# Nanobody swaps against Drosophila Whacked

The target is TBC1 domain family member whacked (wkd) from Drosophila melanogaster.

Target sequence: MATAPRSLDTISLCSTVSSCPDRNGFYGGFQRTDKPKEPLSKAQIIAREKKWLYMIDNWSIYMSKNYKKIRDRCRKGIPKSVRPKAWFYLSGAYLLKKKNPNVYNELLEKPGNPTTIEEIKKDKHRQFPFHEMFLDEQKVGQIELFNVLKAYSIYNPKVGFCQAQAPIAAFLLMHLPAEDAFWVFVSVCDVYLQDYFIPGLEVIQNDAGILEGLLKKTCPPVYRHLQKHKVEPLLYMTDWFLCAMTRTLPWETLLRVWDCFLAEGIRVIFKVALVIIGASLSRHKVRKTCTGLCETLAVLRSPEEHIVEEEFIINNMMRLNLRVEDFQIEHTRQKARRAKQKAQQEAESSGSGNGHRRNMPTL

Starting nanobody, numbered sequentially rather than by an antibody scheme: QVQLQESGGGLVQPGGSLRLSCAASGFTFSEYWMSWVRQAPGEGREWVSSISGSGGSTYYADSVKGRFTIARDNVKNTLYLLMDSLKSDDTAVYYCAKDTESEYFLGDFDYWGQGTQVTVSS

Modelled complex:
């Protein structure tokens, strides 16, 4: 019996929420949080936990001299008991907190931008709406979510608040105390997703182009199909990247992807996206039903359940034949493309002289 | 009830200009991303451009970048597409599409207008 693929929109259905949360704190069962894992023995789990705690106690040595060990252990999955502390170290948040011991509390005492505060209030209760932590506005989770987002908006006023940041902050608060979550959040927004949230959201456009180029390399038939039907990457990838998959993947898969993401950076998000796109459209039978924009977007937004399962995502992203150089090549190509587009726009504006210049607002 | 009505299409010569309008009602216009999508004869729909609820963010398909300008008037609840340097390849029915209540682009086109025809011919 096949389960229907999860839609990104199914998270908004909250009127039939069950009275008891599952073991990850979710009501209603709309996410697959209880899927049995391939069992590790109790001894294997304890051994992994000990290895992780030892690595954390010797973090600077491992980061400088044995990063491959950290990466490989992240790829295996971080044991649940140590994952919050591991993420705190992987992100570099431990250094940020150490260097800034009173900053979070100081930021909380400031009033913040009134418009930004209202935007945060509108969005905070939408995050993980079936999780016990976020169901009640008076619950600690909603208060902490507001505080982290407010503090960040004051901390980085160039960004302020972007709606896509709320699910990231909420996700971190499910694992970490508020101040620790704040510093991981700062690292994710300012380093891992650098400049993504600057108003105008122009930076994500470069990564859309990079994704398209990588798709051409990794799965040419899917690339050609998307080109034929003029399905631009921004139409399906923006939410995936701005939210770092927090609105896209089922819980257990999301945890594993973030174990890798915090170790290896944005390349993990690209690889996960390529797996979803490639697996969703790889079969010719499926592409034949995707004869237009809307049909193709529907498939990409509602991937079959097996495609977003933990084992499938992690194994297939590791099997992608993509090196750091392939990302660098695409980054360089997109930078050159933007420079060429800007030069062409300037030439057309200078040469036209007809009064239809784009810097003359018509509205 | 959401309603979108496009207007301003017509016949133009290559190199010409047009301004399309889309009158919106039945929802809080300023809270939603809005998009233009076009469909040429015998082809599927092609995304053209999108604009955020505030108007602060705009995106364009590569095929129209530098030639088309998307704009909105949140007082009049009207979406615009200013099309310059028109080519025969721009011949299509142009649709106004309502997107999501989000500050970032999702490309989730839940309501569409009936479309307005743009024809670029010599």
């Amino acid at each position: 019996m096949a389960t229907a693929p999860r839609s990104l929109d199914t998270i908004s259905l909250c009127s039939t929420v069950s009275s008891c949360p599952d073991r990850n704190g979710f009501y209603g069962g709309f996410q697959r949080t209880d899927k049995p894992k391939e069992p590790l023995s109790k001894a294997q789990i304890i051994a992994r936990e000990k290895k992780w705690l030892y690595m954390i106690d010797n973090w600077s040595i491992y980061m400088s001299k044995n990063y491959k060990k950290i990466r490989d252990r992240c790829r295996k999955g971080i044991p649940k008991s140590v994952r919050p502390k591991a993420w705190f170290y992987l992100s570099g948040a431990y250094l940020l907190k150490k260097k800034n011991p009173n900053v979070y509390n100081e930021l909380l005492e400031k009033p913040g931008n009134p418009t930004t505060i209202e935007e945060i209030k509108k969005d905070k209760h939408r995050q993980f709406p079936f999780h016990e932590m976020f169901l009640d506005e008076q619950k600690v989770g909603q208060i902490e979510l507001f505080n982290v987002l407010k503090a960040y908006s004051i901390y980085n006023p160039k960004v302020g608040f972007c709606q896509a940041q709320a699910p990231i902050a909420a996700f971190l608060l499910m694992h970490l105390p508020a101040e620790d979550a704040f510093w991981v959040f700062v690292s994710v927004c300012d380093v891992y997703l650098q400049d993504y949230f600057i108003p105008g959201l122009e930076v994500i456009q470069n990564d859309a182009g990079i994704l398209e180029g990588l798709l051409k390399k990794t799965c040419p038939p899917v690339y050609r199909h998307l080109q034929k039907h003029k399905v631009e990457p921004l139409l399906y990838m923006t939410d995936w990247f701005l939210c770092a998959m927090t609105r896209t993947l089922p819980w257990e898969t999301l945890l594993r992807v973030w174990d890798c993401f915090l170790a290896e950076g944005i390349r993990v998000i690209f690889k996960v996206a390529l797996v979803i796109i490639g697996a969703s459209l790889s079969r010719h039978k499926v592409r034949k039903t995707c004869t237009g924009l809307c049909e193709t977007l529907a498939v990409l937004r509602s991937p079959e359940e097996h495609i977003v399962e933990e084992e499938f995502i992690i194994n297939n992203m590791m099997r992608l034949n993509l090196r750091v150089e392939d990302f660098q090549i695409e980054h360089t190509r997109q930078k050159a493309r933007r420079a060429k587009q800007k030069a062409q726009q300037e030439a057309e504006s200078s040469g036209s002289g007809n009064g239809h210049r784009r810097n003359m607002p018509t509205l | 009830q959401v309603q979108l009505q496009e207007s301003g299409g017509g016949l133009v010569q290559p190199g010409g200009s047009l301004r399309l309008s889309c009158a919106a009602s039945g929802f809080t216009f300023s809270e939603y991303w809005m998009s233009w999508v076009r469909q040429a004869p015998g082809e599927g729909r092609e995304w053209v451009s999108s604009i955020s609820g505030s108007g602060g963010s705009t995106y364009y398909a590569d095929s129209v970048k530098g030639r088309f300008t998307i704009a909105r008037d949140n007082v009049k609840n009207t979406l615009y597409l200013l099309m310059d340097s028109l080519k025969s390849d721009d011949t299509a029915v142009y649709y106004c599409a309502k997107d999501t209540e989000s500050e970032y682009f999702l490309g989730d086109f839940d309501y569409w207008g009936q479309g307005t025809q743009v024809t670029v011919s010599s």

All structures and effects on binding here are a prediction model's presumably reasonable guesses, and none has been measured.

## The CDR3 loop

Candidate 1 swaps binder glutamate 101 to tyrosine and tyrosine 104 to tryptophan, and ranks worse than the start. Originally, Glu101 forms a salt bridge with target Arg126, while Tyr104 lies against target Gln163, Ala164, Leu242 and Cys243 and hydrogen-bonds to Asp239 and Arg247. Tryptophan is bulkier and lacks the hydroxyl, but no reliable pose emerges, and neither swap can be blamed alone.

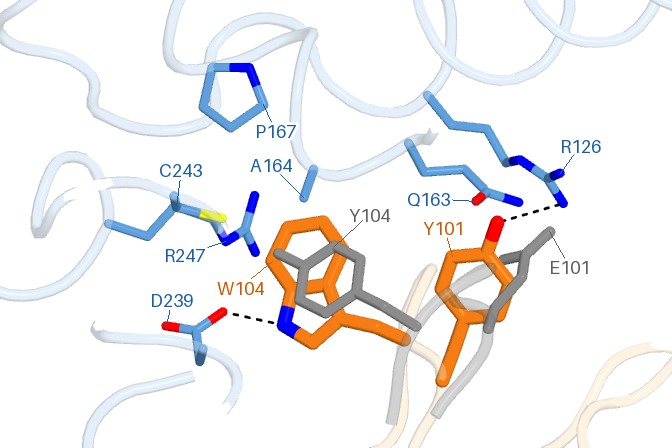
Tyrosine 104 to tryptophan and glutamate 101 to tyrosine, with old side chains gray, new ones orange, and target residues including Arg126 and Asp239 blue. Dashes in these pictures mark polar contacts in a single prediction; the text counts only contacts that most of the models share.

Candidate 2 pairs glutamate 101 to tyrosine with phenylalanine 105 to tryptophan, and is predicted to be neutral. Trp105 covers target Leu234 and Leu235 as phenylalanine does, suggesting that this helical, hydrophobic patch accepts either ring. Tyr101 finds no lasting partner, and binder Tyr104 loses its hydrogen bond to target Asp239. The start remains the running best.

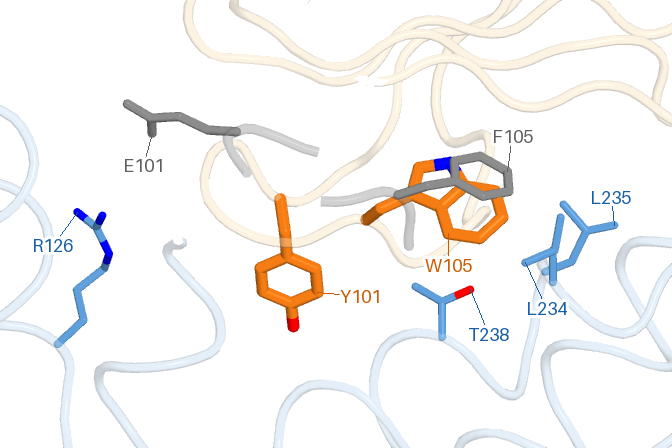
Phenylalanine 105 to tryptophan and glutamate 101 to tyrosine, with target Arg126, Leu234 and Leu235.

Candidate 3 combines glutamate 101 to tyrosine with phenylalanine 105 to aspartate. It ranks far lower and cannot be placed with confidence. Only position 105 differs from candidate 2, so the likely cause is trading a ring on the target's leucines for a charge that is costly to bury.

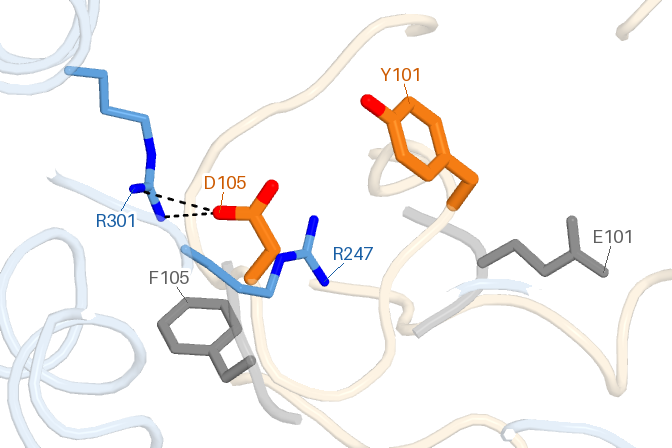
Phenylalanine 105 to aspartate and glutamate 101 to tyrosine near target Arg247 and Arg301, with the old binder overlaid on the new pose.

Candidate 4, tyrosine 104 to leucine with leucine 106 to glutamine, is expected to help. Leu104 gives up tyrosine's hydrogen bonds but rests against target Gln163, Ala164 and Arg247. Gln106 only grazes target Asp239, where leucine made firmer contact, and binder Asp108 settles against target Arg301. Glutamine may suit these charged surroundings, though the contacts do not clearly explain the gain. Both swaps enter the running best.

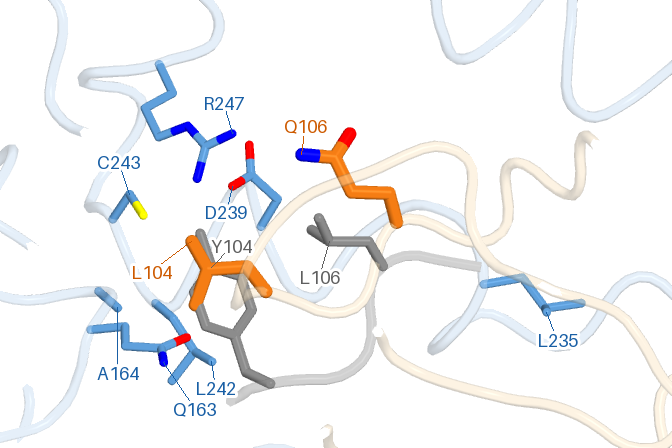
Tyrosine 104 to leucine and leucine 106 to glutamine, with target Gln163, Ala164, Asp239 and Arg247.

Candidate 5 changes glutamate 101 to tryptophan, leucine 104 to tyrosine and glutamine 106 to leucine, and probably ranks lower. Glu101 has no stable partner in the running best, and Trp101 merely brushes target Arg247. Tyr104 recovers its hydrogen bonds, but the pose shifts and binder Asp62 loses a backbone hydrogen bond to target Glu232.

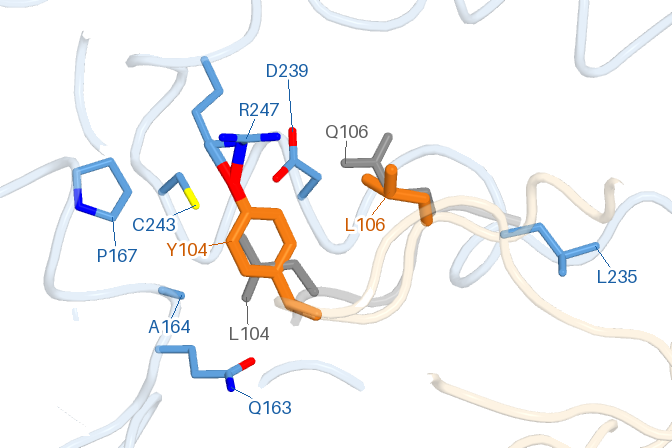
Leucine 104 to tyrosine and glutamine 106 to leucine, with target Ala164, Asp239, Cys243 and Arg247.

Candidate 6 swaps leucine 104 to tyrosine, glycine 107 to tryptophan and aspartate 108 to glutamine. The calculation strongly disfavors it. In the running best, target Arg301 is held by the binder's Gly107 backbone and a salt bridge from Asp108. Adding bulk and removing the charge could disrupt that arrangement, but the new pose is too uncertain to tell.

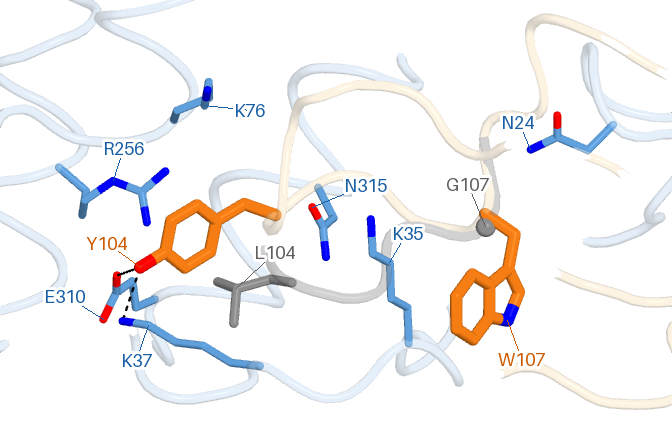
Leucine 104 to tyrosine and glycine 107 to tryptophan, with the old binder overlaid on the new pose and target Lys35, Lys76 and Arg256 drawn.

Candidate 7 carries glutamate 101 to tyrosine, leucine 104 to tyrosine and glutamine 106 to methionine, and probably ranks worse. Tyr101 hydrogen-bonds to target Arg126, Tyr104 does so to target Asp239 and Arg247, and Met106 leans on that aspartate. However, the binder shifts, breaking the salt bridge from its Glu46 to target Lys230, which may offset the local gains.

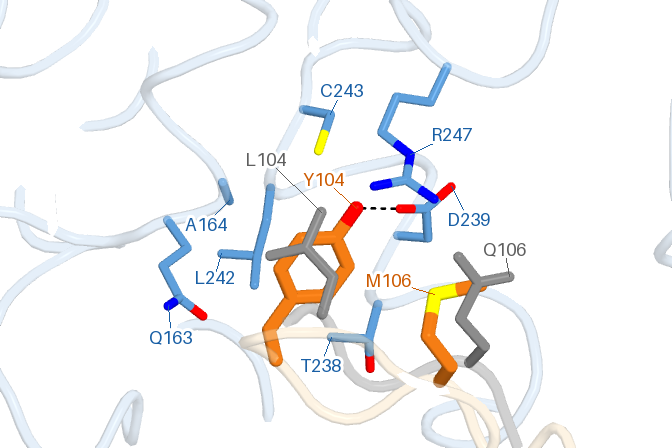
Leucine 104 to tyrosine and glutamine 106 to methionine, with target Asp239, Leu242, Cys243 and Arg247.

Candidate 8 swaps glutamate 101 to tyrosine, leucine 104 to tyrosine, phenylalanine 105 to serine and glutamine 106 to phenylalanine. It ranks slightly higher. Phe106 takes over target Leu234 and Leu235 from position 105, where serine now sits against target Asp239. Tyr101 hydrogen-bonds to target Arg126, and Tyr104 to target Gln127. The hydrophobic patch stays covered, which plausibly makes losing Phe105 tolerable here. All four swaps pass into the running best, with no credit assignable to any one.

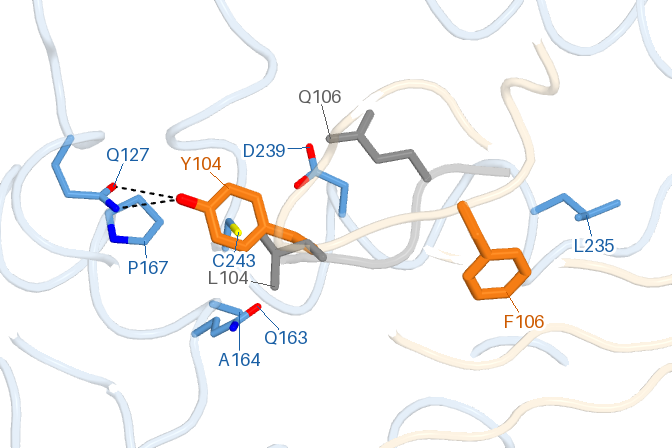
Leucine 104 to tyrosine and glutamine 106 to phenylalanine, with target Gln127, Gln163, Leu235 and Asp239.

Candidate 9, serine 105 to phenylalanine with phenylalanine 106 to glutamate, is expected to hurt greatly. No dependable pose results. Glutamate would be a poor cover for the target's leucines and could repel its Asp239, although the swap at 105 may also contribute.

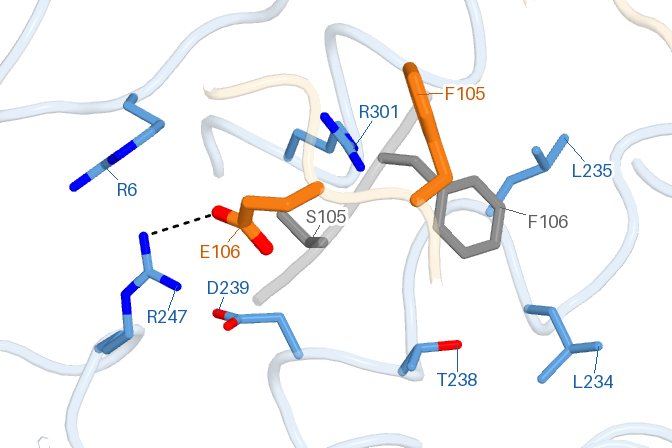
Phenylalanine 106 to glutamate and serine 105 to phenylalanine, with target Leu234, Leu235 and Asp239.

## CDR2 and CDR1 alongside CDR3

Candidate 10 changes serine 57 to tyrosine, serine 102 to aspartate and serine 105 to tyrosine, and ranks about level with the running best. In CDR2, Tyr57 presses on target Leu201, which serine only skims. Previously unengaged, position 102 forms salt bridges with target Arg126 and Arg247, while Tyr105 hydrogen-bonds to target Arg301. The added contacts bring no predicted gain, for no evident reason, and the swaps are dropped.

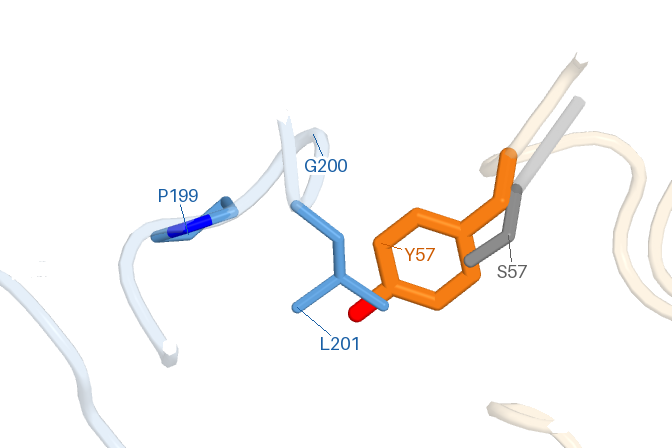
Serine 57 to tyrosine beside target Pro199, Gly200 and Leu201.

Candidate 11 swaps serine 52 to arginine in CDR2, with a neutral prediction. The longer side chain reaches target Gln163 and hydrogen-bonds to it, where serine has no regular contact. Among other changes, binder Glu46 loses its salt bridge to target Lys230, perhaps cancelling the benefit. Ser52 stays.

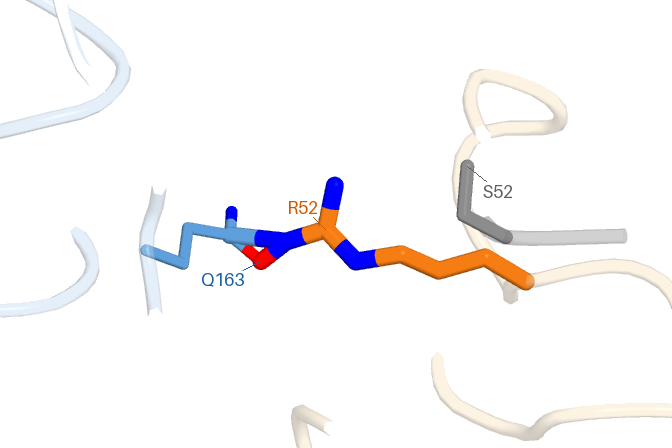
Serine 52 to arginine beside target Gln163.

Candidate 12 combines serine 57 to phenylalanine, serine 105 to phenylalanine and phenylalanine 106 to leucine, and is predicted to be strongly deleterious. It removes the ring now covering target Leu234 and Leu235, and there is no trustworthy pose to show whether Phe105 compensates.

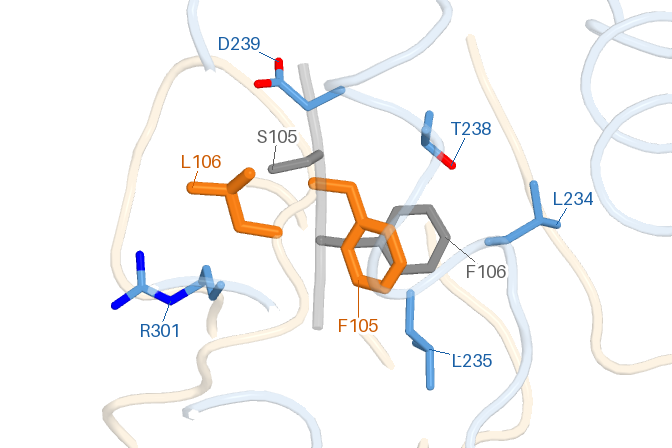
Phenylalanine 106 to leucine and serine 105 to phenylalanine, with target Leu234, Leu235 and Arg301.

Candidate 13 joins glutamate 31 to aspartate in CDR1 with serine 105 to phenylalanine and phenylalanine 106 to leucine. It ranks far worse. Asp31 gains a salt bridge to target Lys122 and Phe105 reclaims the target's leucines, while Leu106 keeps only the backbone hydrogen bond to target Arg301. These contacts do not explain so large a drop, but candidate 12 shares the CDR3 swaps, which makes that pair the likely cause.

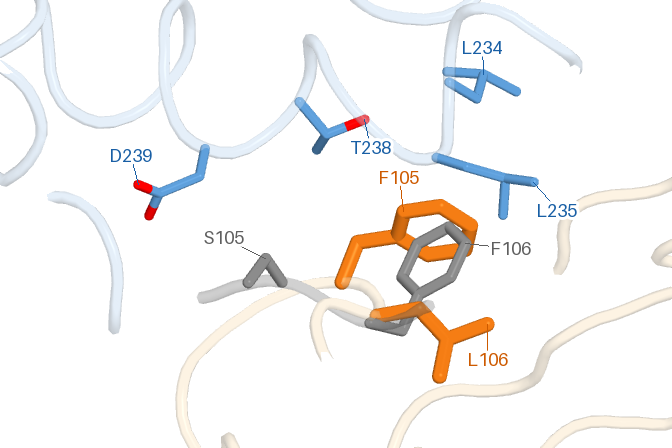
Phenylalanine 106 to leucine and serine 105 to phenylalanine, with target Leu234, Leu235, Thr238 and Asp239.

## The framework edge and CDR3

Candidate 14, aspartate 62 to lysine in the framework, is favored by the calculation. Asp62 pairs with target Arg337 but sits near the like charge of target Glu232. Lysine instead forms a salt bridge with target Glu212 and lies along Glu232, adding a backbone hydrogen bond to it. The reversal probably turns repulsion into attraction. Further away, hydrogen bonds return from binder Ser57, Glu103 and Tyr104 to target Gly200, Gln163 and Asp239, respectively. Lys62 joins the running best.

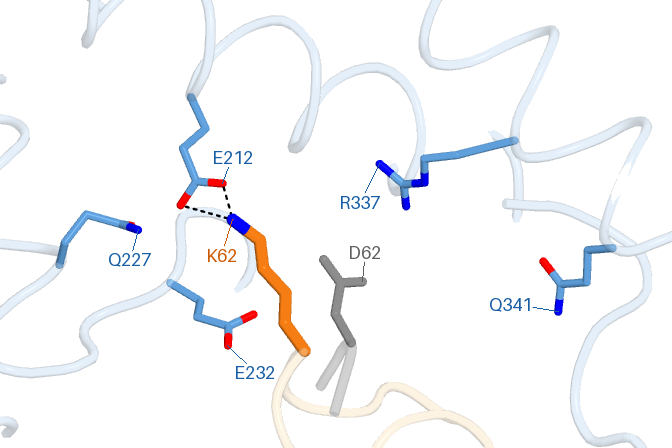
Aspartate 62 to lysine among target Glu212, Glu232 and Arg337.

Candidate 15 swaps lysine 62 to aspartate and serine 105 to phenylalanine, and ranks much lower, without a credible pose. It removes the partner of target Glu212 and puts a ring where serine lightly touches target Thr238 and Asp239. Phe105 might compete with binder Phe106 for the leucine patch. Bulk alone seems an insufficient explanation, since candidate 10 tolerates tyrosine there.

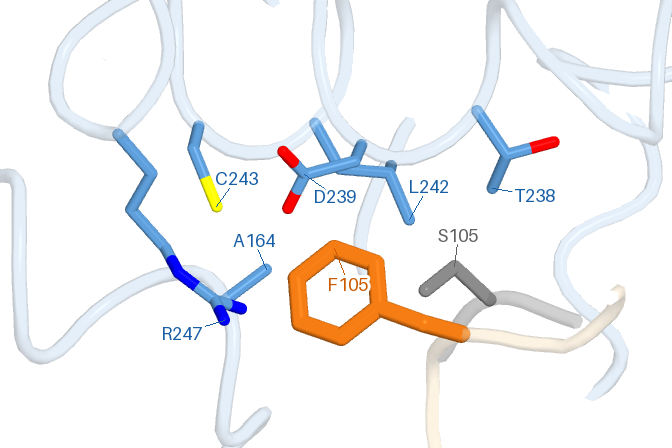
Serine 105 to phenylalanine near target Thr238, Asp239, Leu242 and Arg247.

## The whole interface

Candidate 14 is the overall best, ranking far better than the start, with a moderately confident predicted interface. It carries aspartate 62 to lysine, glutamate 101 to tyrosine, phenylalanine 105 to serine and leucine 106 to phenylalanine.

Final sequence: QVQLQESGGGLVQPGGSLRLSCAASGFTFSEYWMSWVRQAPGEGREWVSSISGSGGSTYYAKSVKGRFTIARDNVKNTLYLLMDSLKSDDTAVYYCAKDTYSEYSFGDFDYWGQGTQVTVSS

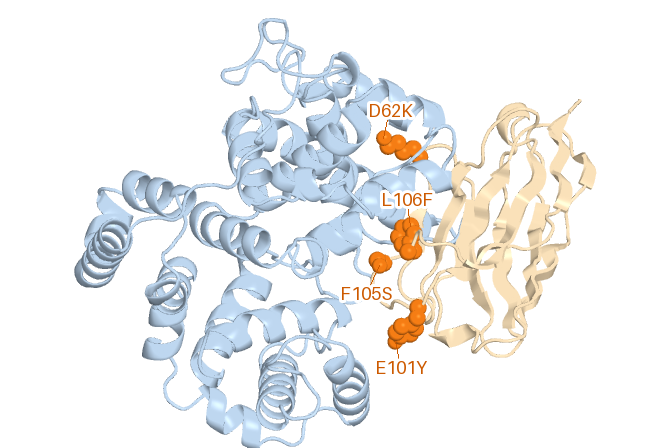
The final complex, with the target pale blue, the binder pale orange and side chains that differ from the start as orange spheres.

The predictions favor an aromatic ring on target Leu234 and Leu235, best supplied here by binder Phe106 beside a small, polar Ser105. Binder position 104 takes tyrosine or leucine against target Gln163 and Ala164. Tyr101 can engage target Arg126, though its own benefit is never isolated. The clearest single preference is for lysine at binder position 62, near target Glu212 and Glu232.

The favored design also keeps its starting supports: binder Glu46 at target Lys230, Trp47 at target Leu235, Ser57 and Tyr59 along the backbone of target Gly200 and Leu201, and Gly107 at target Arg301.

The calculation disfavors designs with an acid at binder position 105 or 106, with Phe105 restored after the ring has moved to 106, or with bulk at 107 and no charge at 108, although each was tried alongside other swaps. Extra contacts at binder positions 52, 57 and 102 bring no predicted gain in the combinations tried.